Researcher: Which surface of the target does this binder cover?

Modeller: The target is ribosome-binding factor A from a candidate division WOR-3 bacterium. The binder, a helical protein of 75 residues, lies across its first helix, an exposed strand with nearby loops, and its C-terminal helix. Every structure and outcome here is computed by predicting and comparing interfaces, not measured.

Researcher: The target sequence is: MQHRDKRVADAIKDSVAKIVVSELSDPKIGFVTVTRCHISRDLKNATVYFSILGDETTQKQTFEHLQGARGYIRRRLGQMVVFRVLPELRFALDDMLAHEMHINEIISDLHRNEPGELD

The starting binder is: DFSKKEILDVLYHLYYNFKSIGTKESLKIIKKAMKYIRGKSGLKDILEKVLKAAKAGDKDKIIKLVKEEIKKVKQ

Computed backbone of the complex, before any changes:
């Protein structure tokens, strides 16, 4: 991944997380987390991955509300971050394997931050 | 009561959100998490600590508290 692509994907991830937390106040939206973002090589298409805490009904309702808000989220993203071309957004859910990978990343960060205590 | 997996799921959601958002937004996430856990044990103490740190504007402490709790729960 090029430095520019990672920087753009991180900016989208952080900005969408802020928009969802601060601006989507629908009580039917459950506990949502943006876990990662993938940006196409031409920077025109971004996939934003969400994890949603709750049962299957809550996850389905929340994902539907996120999909319905996609246009609003994209507009707000363009107001928060300067892009040469504002990417189209696609939304996807993370799976159980993705959650396990994220937990492992957190554990790795603890070891990295405390190198003299690994033993 | 929450299972170990349910506790980790909540802590994981907090960690990822706190990494992406500022302390003002973190207050909203913490309050939402407190509503989610209403009437169940296992997360109240950590959420109260994180809330105090968020009110103080201390993002580094919020993240550190969550990381330490994840390590404790996984043991």
């Amino acid at each position: 991944m090029q430095h520019r692509d990672k920087r753009v994907a991180d900016a989208i991830k952080d900005s969408v997380a802020k928009i969802v937390v601060s601006e989507l106040s629908d009580p039917k939206i459950g506990f949502v987390t943006v876990t990662r973002c993938h940006i196409s090589r031409d920077l025109k298409n971004a996939t934003v991955y969400f994890s949603i805490l709750g049962d299957e009904t809550t996850q389905k309702q929340t994902f539907e509300h996120l999909q319905g808000a996609r246009g609003y989220i994209r507009r707000r993203l363009g107001q928060m971050v300067v892009f040469r071309v504002l990417p189209e957004l696609r939304f996807a859910l993370d799976d159980m394997l993705a959650h396990e990978m994220h937990i492992n990343e957190i554990i790795s960060d603890l070891h990295r931050n405390e190198p003299g205590e690994l033993d | 009561d929450f299972s170990k997996k349910e506790i980790l799921d909540v802590l994981y959601h907090l960690y990822y959100n706190f990494k992406s958002i500022g302390t003002k937004e973190s207050l909203k996430i913490i309050k939402k998490a407190m509503k989610y856990i209403r009437g169940k044990s296992g997360l109240k103490d950590i959420l109260e600590k994180v809330l105090k740190a968020a009110k103080a504007g201390d993002k580094d402490k919020i993240i550190k508290l969550v990381k330490e709790e994840i390590k404790k729960v996984k043991q």

For the first round, imagine a binder that differs only by N17S. How does its affinity compare?

Modeller: It is predicted to be lower, so the starting design stays. Binder N17, in helix 1, rests against target T33 and hydrogen bonds to it. Serine only grazes target V32 and T33, probably because it is too short to make that bond.

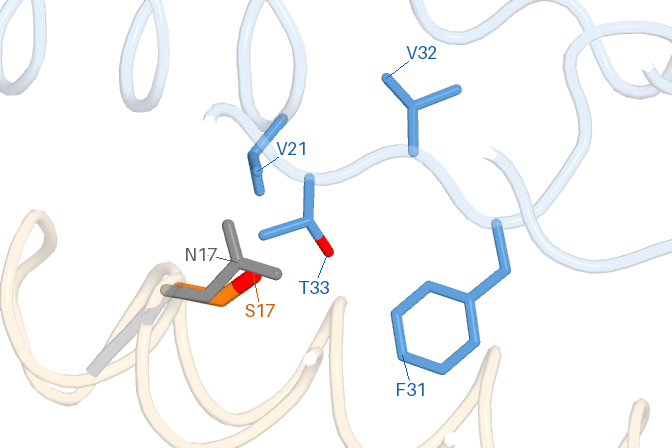
N17S beside target F31, V32 and T33, with the old side chain gray, the new one orange and target residues blue. Dashes in these pictures mark polar contacts in a single prediction; the text follows the consensus of the predictions, so the two can differ.

Researcher: Any binding penalty from I21L?

Modeller: None; it's a predicted bonus, and L21 is carried forward. In this binder loop, isoleucine touches A17 and K18 of the target's first helix. Leucine keeps both and adds target V21, so its different branching seems to suit this patch. Elsewhere, binder D9 gains contact with target L53.

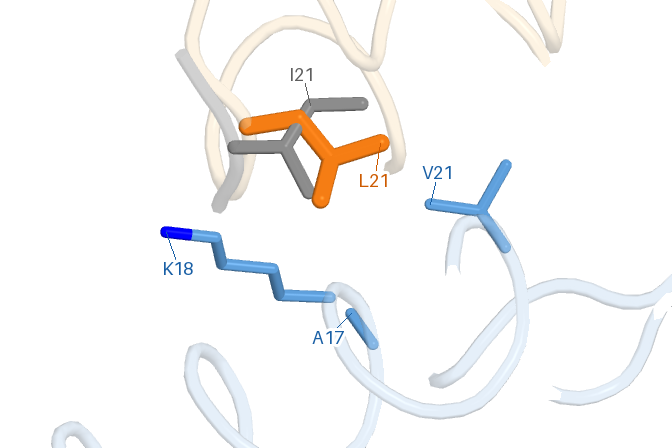
I21L with target A17, K18 and V21.

Researcher: So if I introduce A33G, does binding go down?

Modeller: Yes, predicted binding drops sharply, and alanine stays. In binder helix 2, its methyl group sits against target F31, which glycine hardly reaches. Binder D9 also loses target L53, and binder S20 loses its hydrogen bond to target D14. Glycine may both leave a gap and loosen the helix.

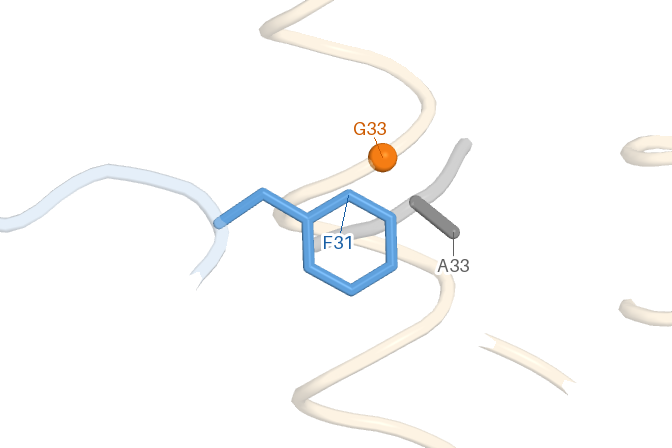
A33G beside target F31.

Researcher: If the best design so far acquires L21R, which way does binding move?

Modeller: Far downward in the prediction, so L21 remains. Arginine still touches target A17 and V21, and even hydrogen bonds to the A17 backbone, but it gives up target K18. Binder H13 and N17 lose packing against target I52 and T33 respectively, and binder S20 loses its bond to target K13. A long, charged side chain here seems to unsettle the neighboring helix.

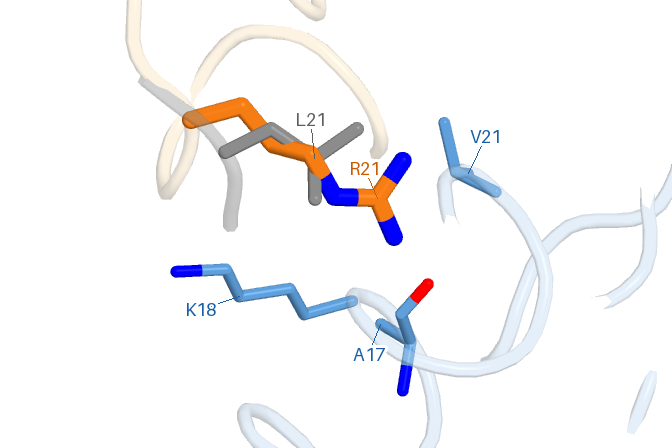
L21R with target A17, K18 and V21.

Researcher: Picture a version that differs only by K67E. How does its affinity compare?

Modeller: Its modelled affinity is higher, making it the best design so far. In binder helix 4, K67 touches target L110, whereas glutamate has no lasting partner. Meanwhile, binder K32 gains a hydrogen bond to the backbone of target G30. The charge reversal might suit the target's acidic C-terminal region, but the contacts at position 67 don't explain the gain.

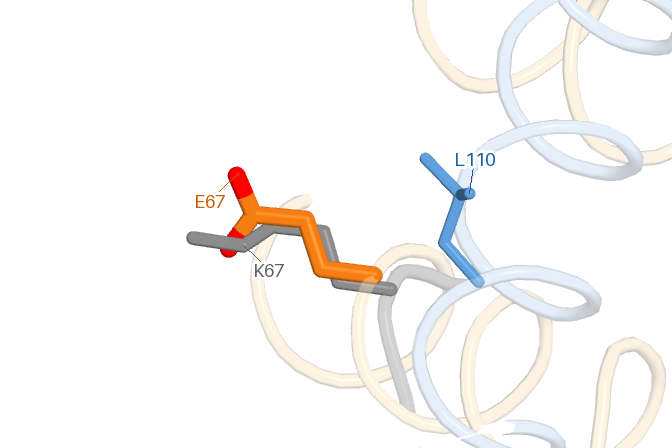
K67E with target L110.

Researcher: Is there a binding penalty from V10L+L14N+N17H?

Modeller: Yes, a large predicted one, and none is kept. Beforehand, binder V10 and L14, in helix 1, just brush target L53 and F31 respectively, while N17 bonds to target T33. The variant cannot be placed reliably on the target, so its contacts are unknown. Replacing N17 is a plausible cause, as is making position 14 polar, but the effects can't be separated.

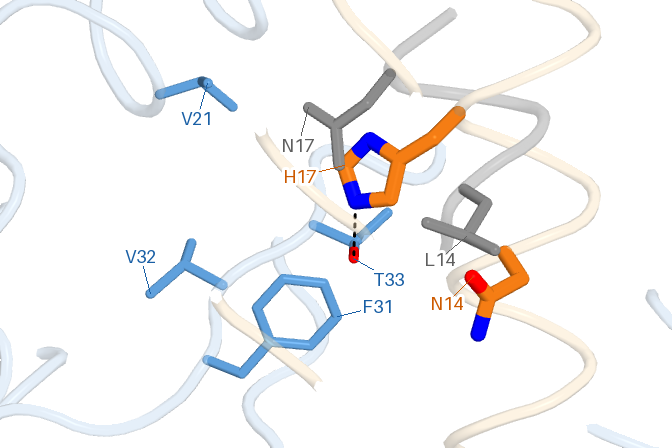
N17H and L14N with target V21, F31, V32 and T33.

Researcher: If I introduce D9E+K19E+M34K, does binding fall?

Modeller: No, it is predicted to rise, and all three are carried forward. Binder E9 touches target L53 and L97, just as D9 does. Binder positions 19 and 34, in helices 1 and 2, have no consistent target contact before or after, and the bond from binder K32 to target G30 disappears. These contacts don't account for the improvement.

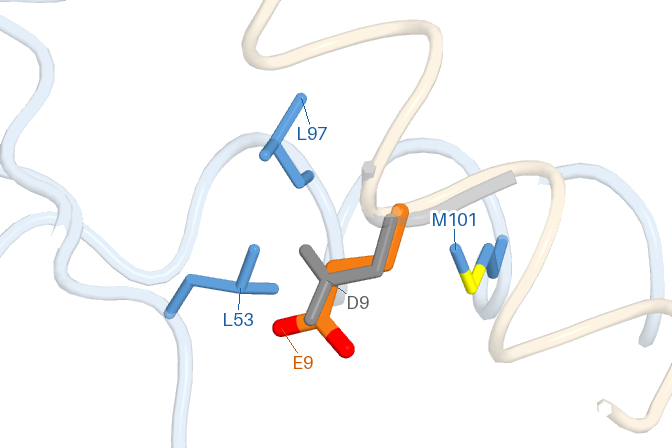
D9E with target L53, L97 and M101.

Researcher: Suppose the next round brings H13S. Which direction does binding take?

Modeller: Probably neither; the prediction is about flat, and H13 stays for this round. From binder helix 1, histidine touches target F31, T33, S51, I52 and L53, with hydrogen bonds to T33 and S51. Serine keeps only F31.

Elsewhere, binder Y12 and Y15 gain target I103 and I106 respectively. However, binder Y16 loses its bond to target E100, binder N17 loses packing on target T33, and binder E9 nears the like charge of target D95. The gains may offset the losses, or histidine may contribute less than its contacts suggest.

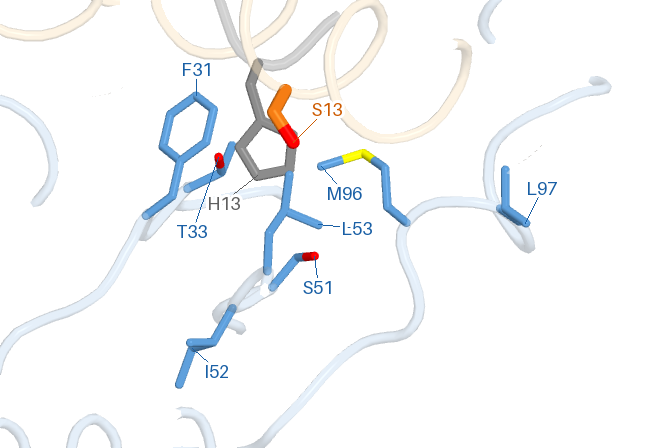
H13S with target F31, T33, S51, I52 and L53.

Researcher: How does affinity compare in a version carrying H13Q+N17S+Y36S?

Modeller: It is computed to be far lower, so the set is dropped. Binder H13 and N17 both bond to target T33, and Y36, in helix 2, lies against target L53. With all three replaced, no dependable arrangement emerges. N17S is unfavorable alone, but its share of this larger loss is unknown.

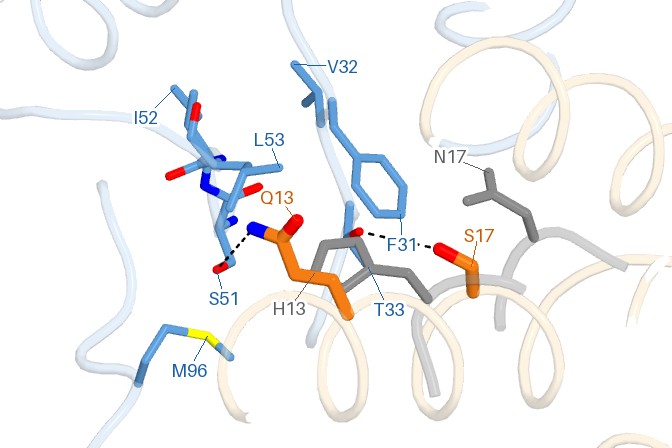
H13Q and N17S with target F31, T33, S51 and L53.

Researcher: Any cost to binding from Y36N?

Modeller: Yes, a heavy predicted cost, so tyrosine stays. Its ring rests on target L53, while asparagine loses that contact and only skims target F31. A small polar side chain probably covers this hydrophobic patch poorly.

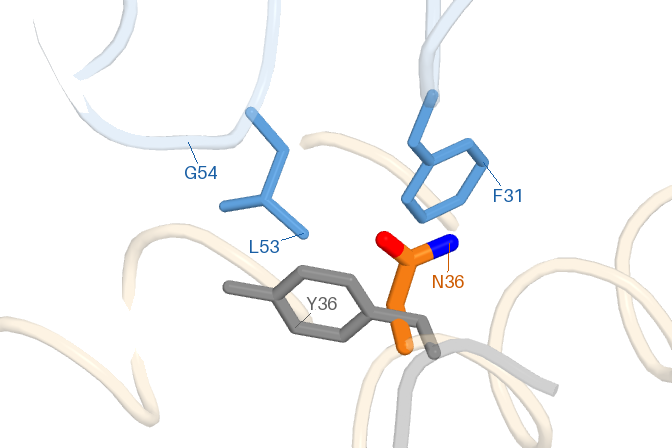
Y36N with target F31, L53 and G54.

Researcher: And if I introduce I30V, does binding go down?

Modeller: Yes, it drops in the prediction, and I30 is retained. Neither residue at this position in binder helix 2 keeps contact with the target. Binder L8 gains target M101, while binder Y12 loses target E100 and binder Y16 loses target M96. Removing a methyl group may alter the binder's internal packing and shift helix 1, though no direct contact explains it.

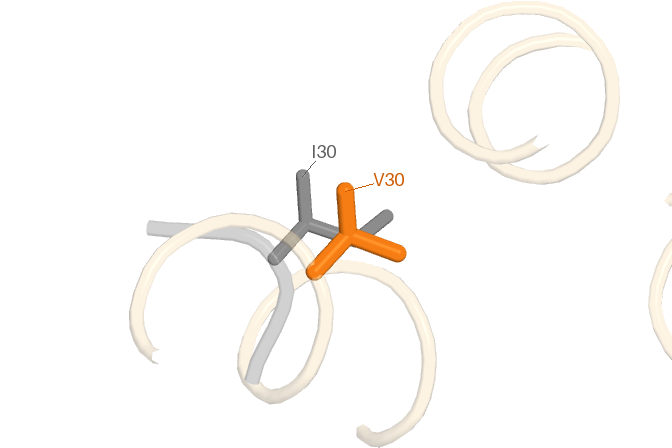
I30V in the binder, with no target residue close enough to be drawn.

Researcher: Where does binding move if the best design so far acquires N17K+L21D+Y36N?

Modeller: Steeply downward, by prediction, and none is adopted. The original binder residues meet target T33, the patch around target V21, and target L53 respectively. The variant has no trustworthy placement. Y36N alone is already very unfavorable, so this says little about the two new charges individually.

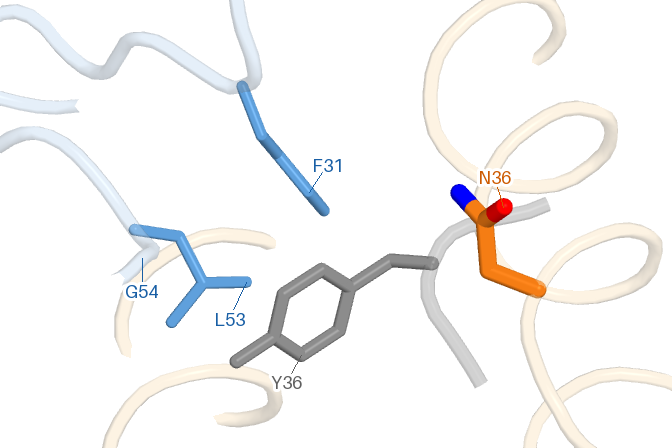
Y36N with target F31, L53 and G54, with the variant laid onto the earlier design's pose.

Researcher: Imagine N17I+I29L+K32L instead. How does that affinity compare?

Modeller: It is expected to be much lower, so the design is unchanged. Binder N17 bonds to target T33, binder I29 lies against target V21 and F31, and binder K32 grazes target G30 and F31. How the variant sits is uncertain. An isoleucine side chain cannot supply the hydrogen bond, but the two helix 2 substitutions may contribute too.

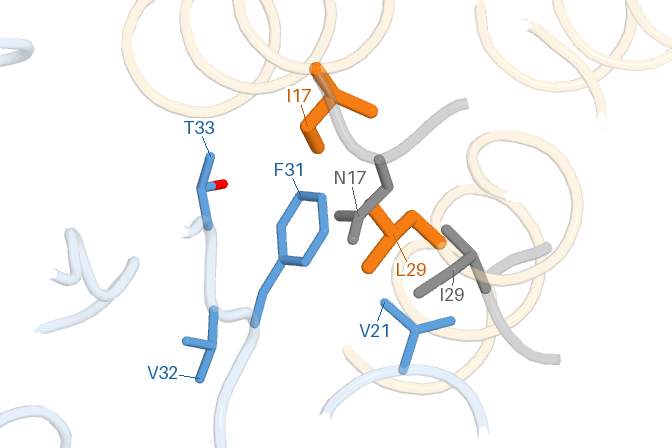
I29L and N17I with target V21, F31, V32 and T33.

Researcher: Does F2M+H13S+K74R carry a binding penalty?

Modeller: No, it brings a predicted gain, and all three are kept. In binder helix 4, K74 scarcely reaches target N104, whereas arginine presses against it and forms a hydrogen bond. Binder position 2, in a loop, has no regular target contact either way. Binder S13 again keeps only target F31, and binder V10 loses target L53. Since H13S alone is about neutral, R74 is a plausible source of the gain, but it isn't isolated.

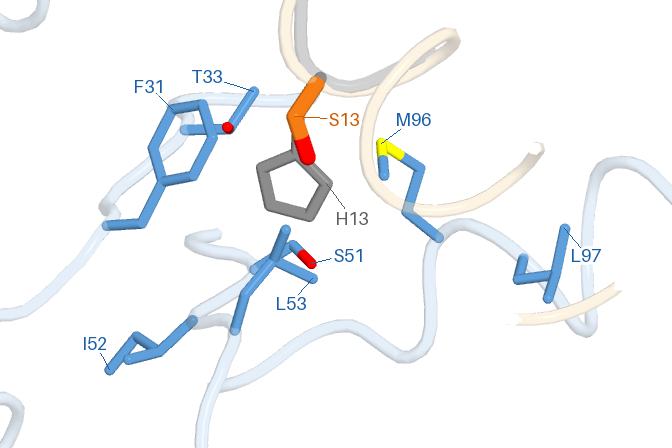
H13S with target F31, T33, S51, I52 and L53.

Researcher: So if I add Y36H, does binding drop?

Modeller: No, modelled binding holds about steady, and Y36 stays. At this binder position, both rings lie against target F31 and L53. Set beside the asparagine result, this suggests that a flat aromatic face matters more than tyrosine itself.

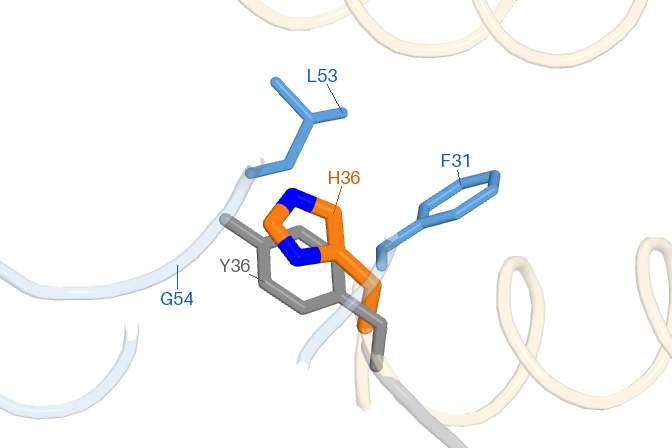
Y36H with target F31, L53 and G54.

Researcher: If the best design so far takes on K5R+N17T+R74K, which way does binding go?

Modeller: Sharply downward in the prediction, so none is kept. Binder position 5, in helix 1, touches target L97 with either side chain. Binder T17 loses the hydrogen bond to target T33, and binder K74 loses the one to target N104, merely brushing target E100 and M101. Binder E25 also loses target V21. The missing bonds are likely contributors, in unknown proportions.

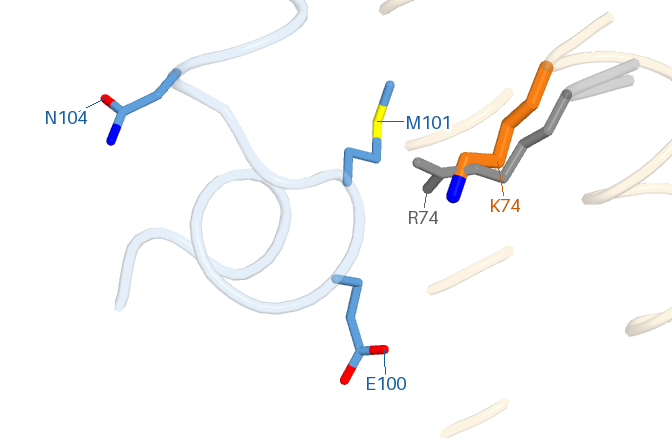
R74K with target E100, M101 and N104.

Researcher: Which design comes out best overall?

Modeller: The one carrying F2M+D9E+H13S+K19E+I21L+M34K+K67E+K74R. It is predicted to bind far better than the start, and its interface is modelled with confidence.

Its sequence is: DMSKKEILEVLYSLYYNFESLGTKESLKIIKKAKKYIRGKSGLKDILEKVLKAAKAGDKDKIIKLVEEEIKKVRQ

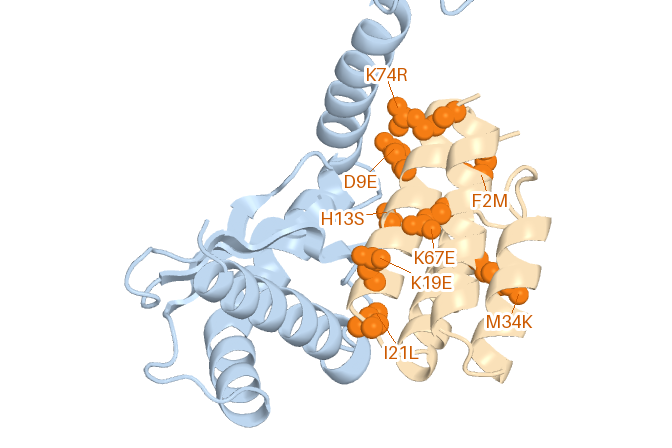
The whole final complex, with the target pale blue, the binder pale orange and side chains that differ from the start as orange spheres.

Researcher: What does this target want from a binder?

Modeller: The predictions favor close nonpolar cover of target V21, F31 and L53. On the binder, that means leucine at 21, alanine at 33 and an aromatic ring at 36, either tyrosine or histidine. Binder I29 touches the same patch, and I30 may support the interface indirectly. They also favor asparagine at binder position 17, hydrogen bonded to target T33, while position 13 accepts histidine or serine.

Other contacts appear in the final model without being tested singly. Binder S20 bonds to target K13 and D14, and binder E25 forms a salt bridge with target K18. Binder K5, E9, Y12 and Y16 together cover target M96, L97 and E100, and binder R74 bonds to target N104.

On the binder, the predictions argue against serine at 17, arginine at 21, valine at 30, glycine at 33 and asparagine at 36. They also disfavor every combination tried that replaces N17.